Antibody Fv design against the SH3 domain-containing Rv0428c-like protein

Target sequence: MNQGLEATFSALIGKRVTIRLHEPEGGFRDIVGHLESPITLRNRHGKLIEFSHDEIALWKEVVEIK

Starting Fv, heavy and light variable domains: VH: QVQLVQSGAEVKKPGSSVKVSCKASGGTIFDIALHWVRQAPGQGLEWMGEILPSEEYIDYNQRFKGRVTITADESTSTAYMELSSLRSEDTAVYYCARRGSSKKETGFSIWGQGTLVTVSS VL: DIVMTQTPLSLSVTPGQPASISCRSSQSVKDLIGVSLLHWYLQKPGQSPQLLIYEASKRASGVPDRFSGSGSGTDFTLKISRVEAEDVGVYYCMQSVNWPLTFGQGTKLEIK

Backbone model:
Amino acid sequence: MNQGLEATFSALIGKRVTIRLHEPEGGFRDIVGHLESPITLRNRHGKLIEFSHDEIALWKEVVEIK
Amino acid sequence: QVQLVQSGAEVKKPGSSVKVSCKASGGTIFDIALHWVRQAPGQGLEWMGEILPSEEYIDYNQRFKGRVTITADESTSTAYMELSSLRSEDTAVYYCARRGSSKKETGFSIWGQGTLVTVSS
Amino acid sequence: DIVMTQTPLSLSVTPGQPASISCRSSQSVKDLIGVSLLHWYLQKPGQSPQLLIYEASKRASGVPDRFSGSGSGTDFTLKISRVEAEDVGVYYCMQSVNWPLTFGQGTKLEIK
Repeated sequence: MNQGLEATFSALIGKRVTIRLHEPEGGFRDIVGHLESPITLRNRHGKLIEFSHDEIALWKEVVEIK
Repeated sequence: QVQLVQSGAEVKKPGSSVKVSCKASGGTIFDIALHWVRQAPGQGLEWMGEILPSEEYIDYNQRFKGRVTITADESTSTAYMELSSLRSEDTAVYYCARRGSSKKETGFSIWGQGTLVTVSS
Repeated sequence: DIVMTQTPLSLSVTPGQPASISCRSSQSVKDLIGVSLLHWYLQKPGQSPQLLIYEASKRASGVPDRFSGSGSGTDFTLKISRVEAEDVGVYYCMQSVNWPLTFGQGTKLEIK
């Protein structure tokens, strides 16, 4: 587990993030939602998505611009 | 194979706005991020922002914050980029671009034909 | 912002000869799993950019094998083993590891 991401995501609980996950057969997929724990986020459809820090290729906090 | 077809060239006055469309043909814009990139005459490429419609995710280059609005209409497979408060230095060719349908490819393999926007007084 | 610096800015090459273009980033363009998110494009005169190389060294579909990319982290090279007339245009590197995405300033390739 990436120890820096555990603390970082704990501090961002409730914030919206985008996370790019490495795919087993190569490439990636993106998930977007509000962090509910250091390893889960809830997307726009209300689905709770669990992820592993070891699969994270990129991430950032999403700051809405209105 | 997906093609991106953009709206035609525009001539605009300073202070006005322009809205460029980018329509996906032979596929959809829904689940793959669409990017906007501009190129001033004789100049390099500058990333403006991106939209991922399936996730309601949008991000902008801070250089354009407050002036650029990126939207998408999923029913018509069309994305839009609107740039407001136009200045002469906004004269450029505006491109939409995305990666191919293969999830393994991370570069932009699909580009629109470009839309020339000329801002002149 | 990650600054991408290309050298040379202009290059004149005899047909059939090799060409080499350098791209350097102001900070690492490796993602968290170690992949260099560095891509190369060619913009032929009057055309949209076209992808040549993605992830530093992977050729895009349909790109001739005389194009190759190398490098990791901050220092990257695009090589053309034998330049052909159709290779004329401006070459750009781009990083997609950090927002905003940024391009190099371009390298114009001409035939002499």

The target is a histone acetyltransferase Rv0428c-like SH3 domain-containing protein from Actinomycetota, possibly a single domain of it. All structures and binding effects here are computed, not measured. Numbering runs sequentially along each chain, not by an antibody scheme.

The site consists mostly of strands. Heavy CDR-H2 lies against target R16, T18, V32, R44, K60 and V62, while CDR-H3 covers target G26 to F28. The light chain meets target H22, I56 to L58, and K60. Each step modifies the parent, the best design so far.

Step 1. Q: What do heavy S54G, heavy Y57F and light V97L do together? A: Predicted affinity is much lower. Without its hydroxyl, heavy F57 cannot hydrogen-bond to target K60, and it stops resting against target K60 and V32. Heavy G54 keeps the backbone hydrogen bond to target R44, and light L97 presses more closely on target L58. Poorer seating of the ring or extra bulk at light 97 could be responsible.

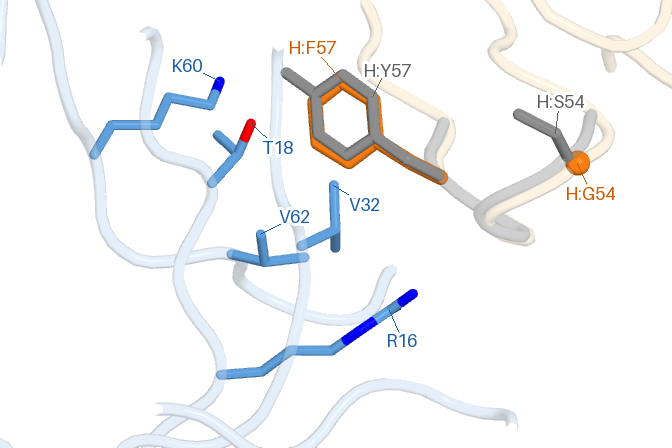
Heavy Y57F and S54G with target R16, T18, V32, K60 and V62; old side chains are gray, new ones orange and target residues blue. Dashes in these pictures mark polar contacts in a single prediction; the text counts only contacts that most of the models share.

Step 2. Q: How does light I33N fare? A: It is expected to hurt. Asparagine stays against target H22 and adds hydrogen bonds to it and to the target D54 backbone. These may not repay the cost of taking an amide out of water and giving up isoleucine's nonpolar surface.

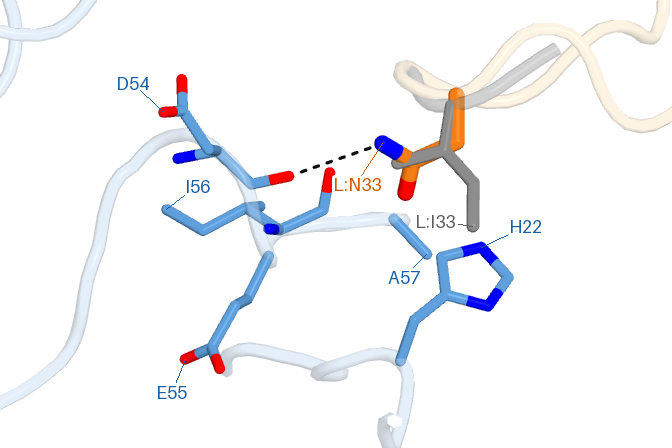
Light I33N with target H22 and D54 to A57.

Step 3. Q: What about heavy E55T, heavy D59T and light I33E? A: The design is far less likely to bind, by the model. In the parent, these residues touch target R16 and V32, K60, and H22, respectively. The variant cannot be placed reliably on the target, so there are no new contacts to explain the result.

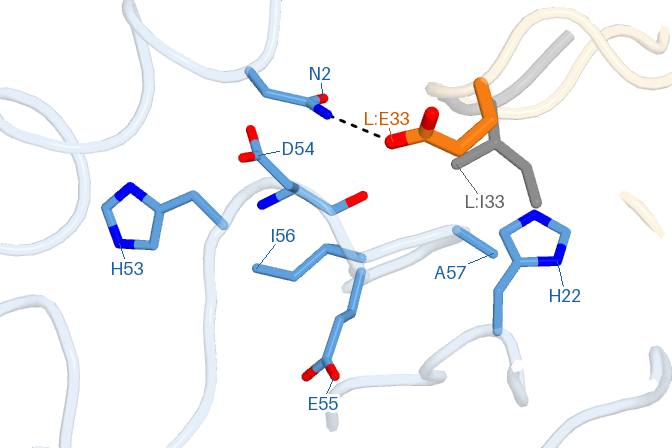
Light I33E with target N2, H22 and H53 to A57.

Step 4. Q: What follows from heavy S54T, heavy S102G and light I33K? A: Predicted affinity is higher, and all three enter the parent. Light K33 keeps the contact with target H22, lies against target D54 and hydrogen-bonds to its backbone. Lysine's hydrocarbon stem and positive tip plausibly suit a ring beside an acid. Heavy T54 extends its backbone bonding from target R44 to H45, while heavy 102 still makes no lasting contact. Heavy R99 also gains a salt bridge to target D30, though it nears the like-charged target R20. No single replacement can be credited.

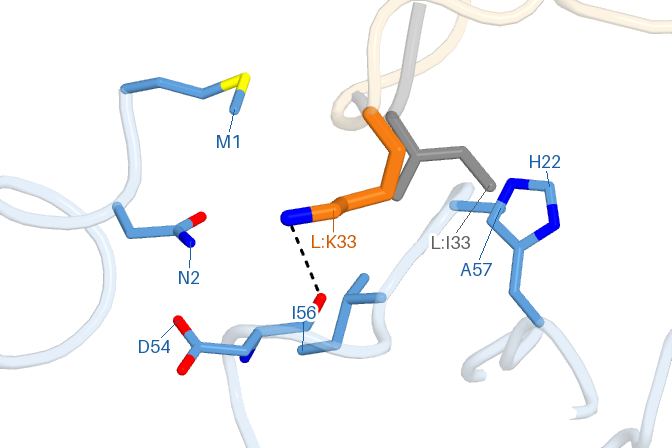
Light I33K with target residues including H22, D54, I56 and A57.

Step 5. Q: Does heavy E56D matter? A: The predicted effect is neutral, and the parent stays. The shorter acid loses the salt bridge to target R44 but still rests against it and keeps its backbone bond to target R16. This suggests the charge pair contributes little.

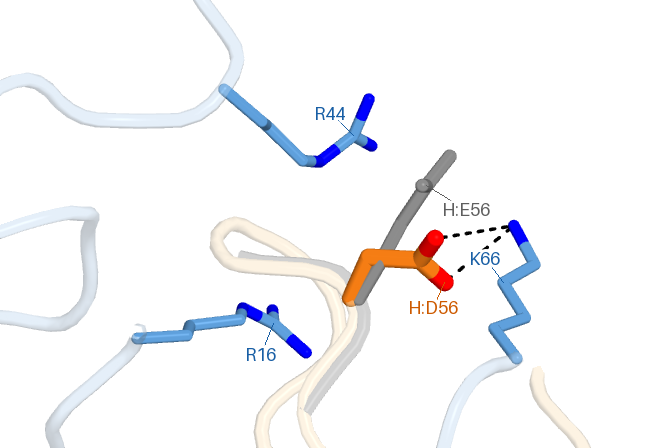
Heavy E56D with target R16, R44 and K66.

Step 6. Q: What does heavy A33I do in CDR-H1? A: It is expected to help and is carried forward. Alanine has no stable contact, and isoleucine only grazes target R20 and D30. Elsewhere, heavy T54 gains a hydrogen bond to target H45, and heavy E55 touches and hydrogen-bonds to target N43. Heavy R99 loses both its salt bridge to target D30 and its closeness to target R20. The larger side chain may act indirectly, by settling the neighbouring loops.

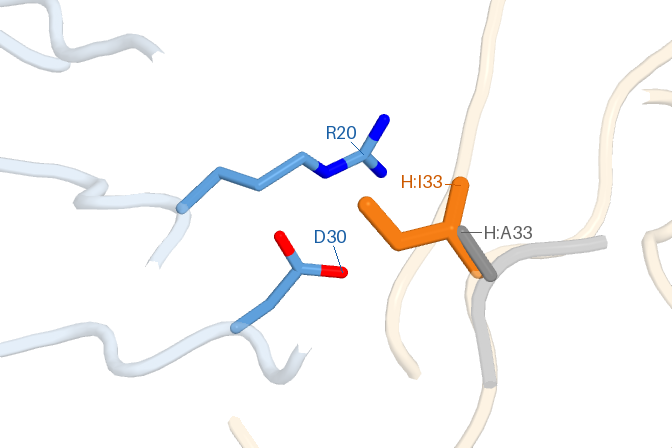
Heavy A33I with target R20 and D30.

Step 7. Q: How do heavy E56D, heavy S101Q and light S96G compare with the parent? A: Predicted affinity is about the same, and none is kept. Here heavy D56 retains the salt bridge to target R44 and makes a backbone bond to target R16. Heavy 101 stays off the target and light 96 only brushes target L58, so little seems at stake at either.

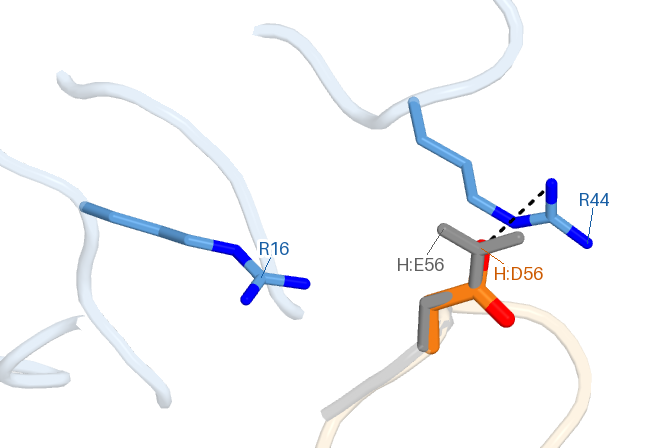
Heavy E56D with target R16 and R44.

Step 8. Q: And heavy E56D with light S96G and light N98D? A: The model finds binding about equally likely, so the parent stands. Heavy D56 again pairs with target R44, and light G96 skims target L58. Light 98 has no settled partner as either amide or acid.

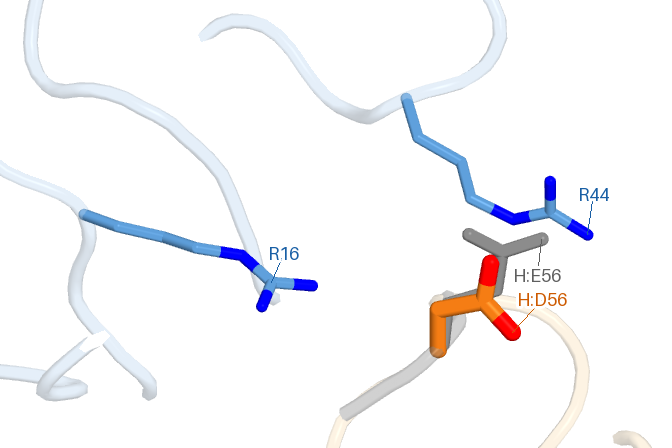
Heavy E56D beside target R16 and R44.

Step 9. Q: What comes of heavy E50A, heavy K104L and light V35Y? A: The predicted effect is strongly negative. Heavy A50 gives up a marginal contact with target K60, heavy 104 shifts from target E25 to G26, and light 35 remains against target H22. Light K33 gains contact with target I56, but heavy T54 loses a hydrogen bond to target H45, and heavy Y57 and T106 no longer nestle against target K60 and G27, respectively. Removing charges near opposite ones, or adding a bulky ring, may unsettle the fit.

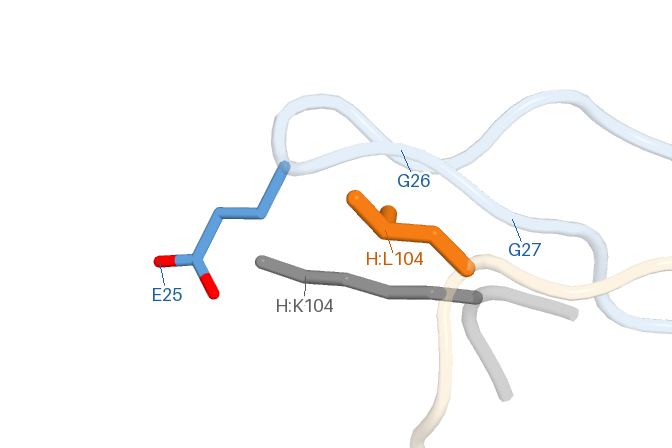
Heavy K104L with target E25, G26 and G27.

Step 10. Q: What does heavy E56D do alone, now that heavy I33 is present? A: It is expected neither to help nor to hurt and is not adopted. As in step 5, the salt bridge to target R44 goes while the side chains stay in contact.

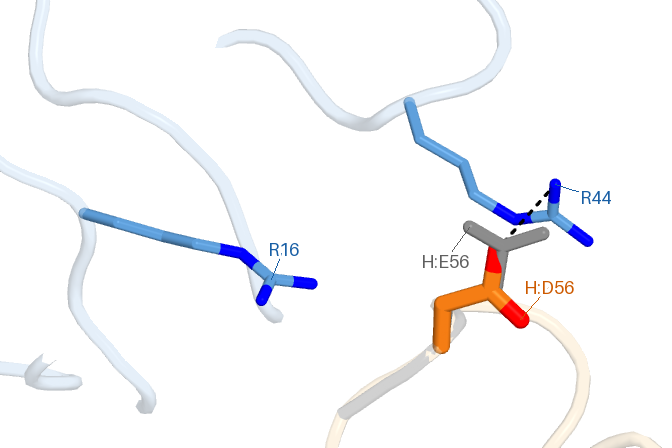
Heavy E56D near target R16 and R44.

Step 11. Q: How does light V29L fare in CDR-L1? A: Predicted affinity holds level, and the parent remains. Neither side chain engages the target consistently. Heavy K104 picks up a hydrogen bond to the target E25 backbone, with no evident benefit.

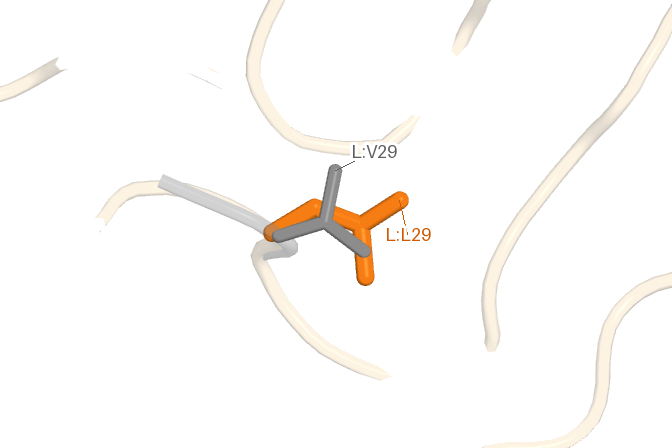
Light V29L, with no target residue close enough to draw.

Step 12. Q: What happens with heavy T54H, heavy T106M and light V97F? A: They are expected to hurt greatly. Heavy H54 leans on target H45 and keeps its backbone bond there, but loses the side-chain bond and the backbone bond to target R44. Heavy E55 also lets go of target N43 and the R44 backbone. Heavy M106 holds target F28 but not G27, and light F97 presses on target L58, which valine only grazes. Disrupted bonding to the target's N43 to H45 loop is a plausible cause, though the replacements are not separated.

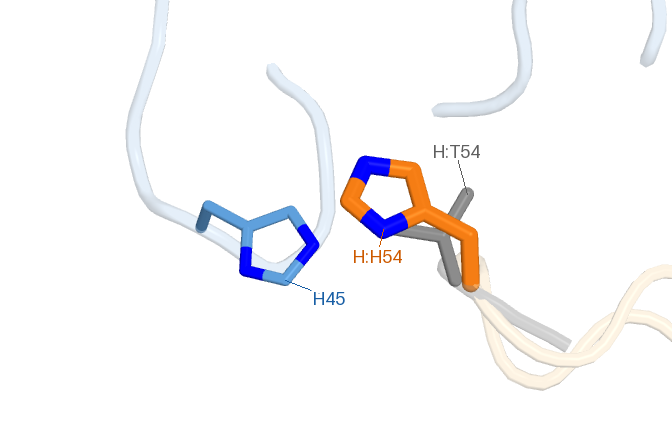
Heavy T54H with target H45.

Step 13. Q: Does heavy I32V change anything? A: The predicted effect is negligible, and it is not retained. Neither residue has a steady target partner. Heavy E55 loses its hydrogen bond to target N43, suggesting that this bond alone is dispensable.

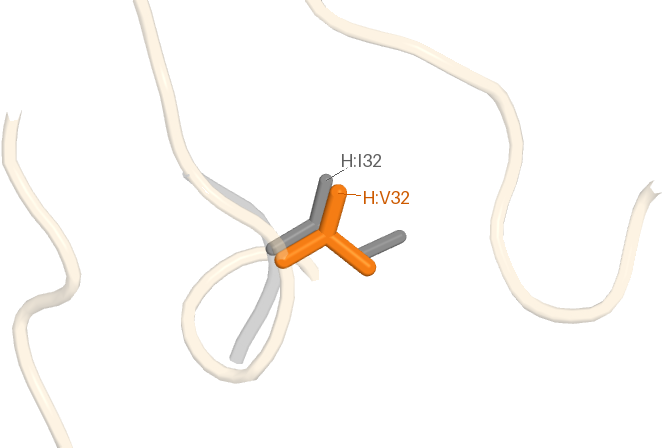
Heavy I32V, with no target residue near enough to show.

Step 14. Q: What about heavy E56I, heavy D59L and light S96G? A: By the model, the design is about as likely to bind as the parent, which stays. Heavy I56 and L59 lie against target R44 and K60, respectively, without the former salt bridges. Heavy I56 adds a backbone bond to target R16, and light G96 still skims target L58. Nonpolar contact with the long basic side chains may substitute for charge pairing. Heavy Y57 also loses its hold on target K60, so that loss alone may not explain step 1.

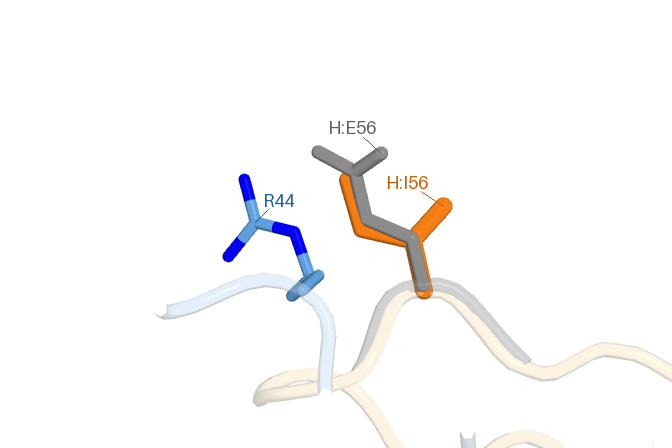
Heavy E56I with target R44.

Step 15. Q: What does light S96G do by itself? A: Predicted affinity is essentially unchanged, and serine stays. Both residues only brush target L58. New contacts from heavy I33 to target D30 and light D31 to target H22 bring no clear gain.

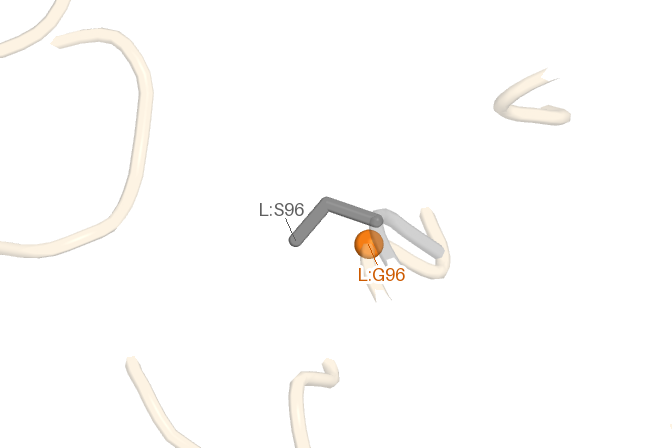
Light S96G, with no target residue close enough to draw.

Step 16. Q: How does heavy F30N fare? A: Its predicted effect is neutral, leaving the parent in place. Neither ring nor amide holds onto the target, which may explain the tolerance. Heavy I33 gains contact with target D30, and the backbones of heavy K103 and target G27 form a hydrogen bond.

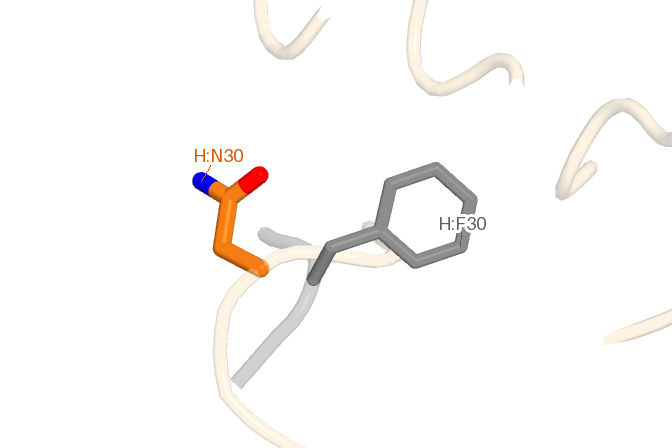
Heavy F30N, with no target residue within drawing range.

Step 17. Q: What does light V97A do? A: It is expected to make no real difference and is not carried forward. Alanine, like valine, hardly reaches target L58, so valine's extra methyl groups appear unnecessary.

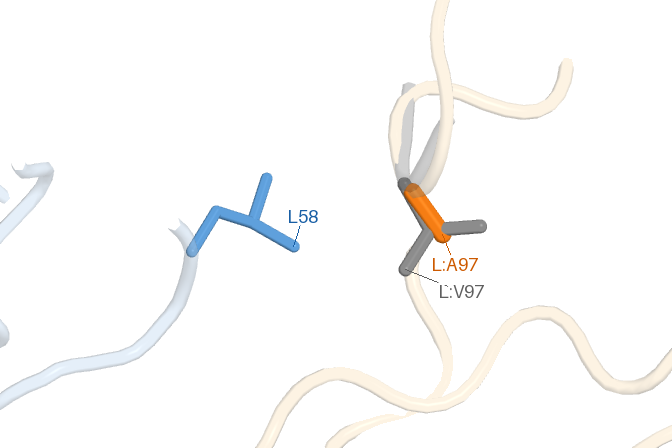
Light V97A with target L58.

The best design is the one from step 6, carrying heavy A33I, S54T and S102G and light I33K. By the model, it is far more likely to bind than the starting Fv.

Final sequence: VH: QVQLVQSGAEVKKPGSSVKVSCKASGGTIFDIILHWVRQAPGQGLEWMGEILPTEEYIDYNQRFKGRVTITADESTSTAYMELSSLRSEDTAVYYCARRGSGKKETGFSIWGQGTLVTVSS VL: DIVMTQTPLSLSVTPGQPASISCRSSQSVKDLKGVSLLHWYLQKPGQSPQLLIYEASKRASGVPDRFSGSGSGTDFTLKISRVEAEDVGVYYCMQSVNWPLTFGQGTKLEIK

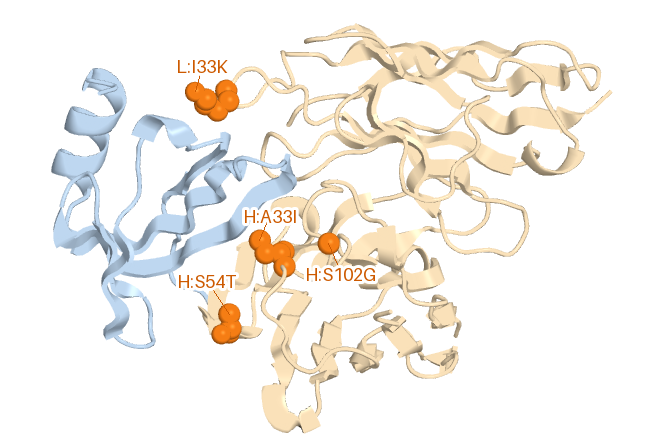
The final complex, with the target pale blue, the binder pale orange and side chains that differ from the start as orange spheres.

What does this target want from a binder? The predictions favor a CDR-H2 that hydrogen-bonds to target N43 to H45 through the polar heavy T54 and E55, with the heavy Y57 ring across target T18, V32, K60 and V62. They prefer isoleucine to alanine at heavy 33, the only gain traced to one replacement. At light 33, the best design has a long, positive lysine beside target H22 and D54. Heavy R99 and T106 cover target F28, light L32 pairs its backbone with target A57, and the nonpolar light L37 and W99 cover target L58, though none is tested alone. Heavy 56 and 59 accept acidic or aliphatic side chains against target R44 and K60.

The predictions disfavor asparagine at light 33. With less certainty, because they appear only in combinations, they also argue against glutamate there, glycine or histidine at heavy 54, threonine at heavy 55 and 59, phenylalanine at heavy 57, removing the charges at heavy 50 and 104, and larger side chains at heavy 106, light 35 and light 97.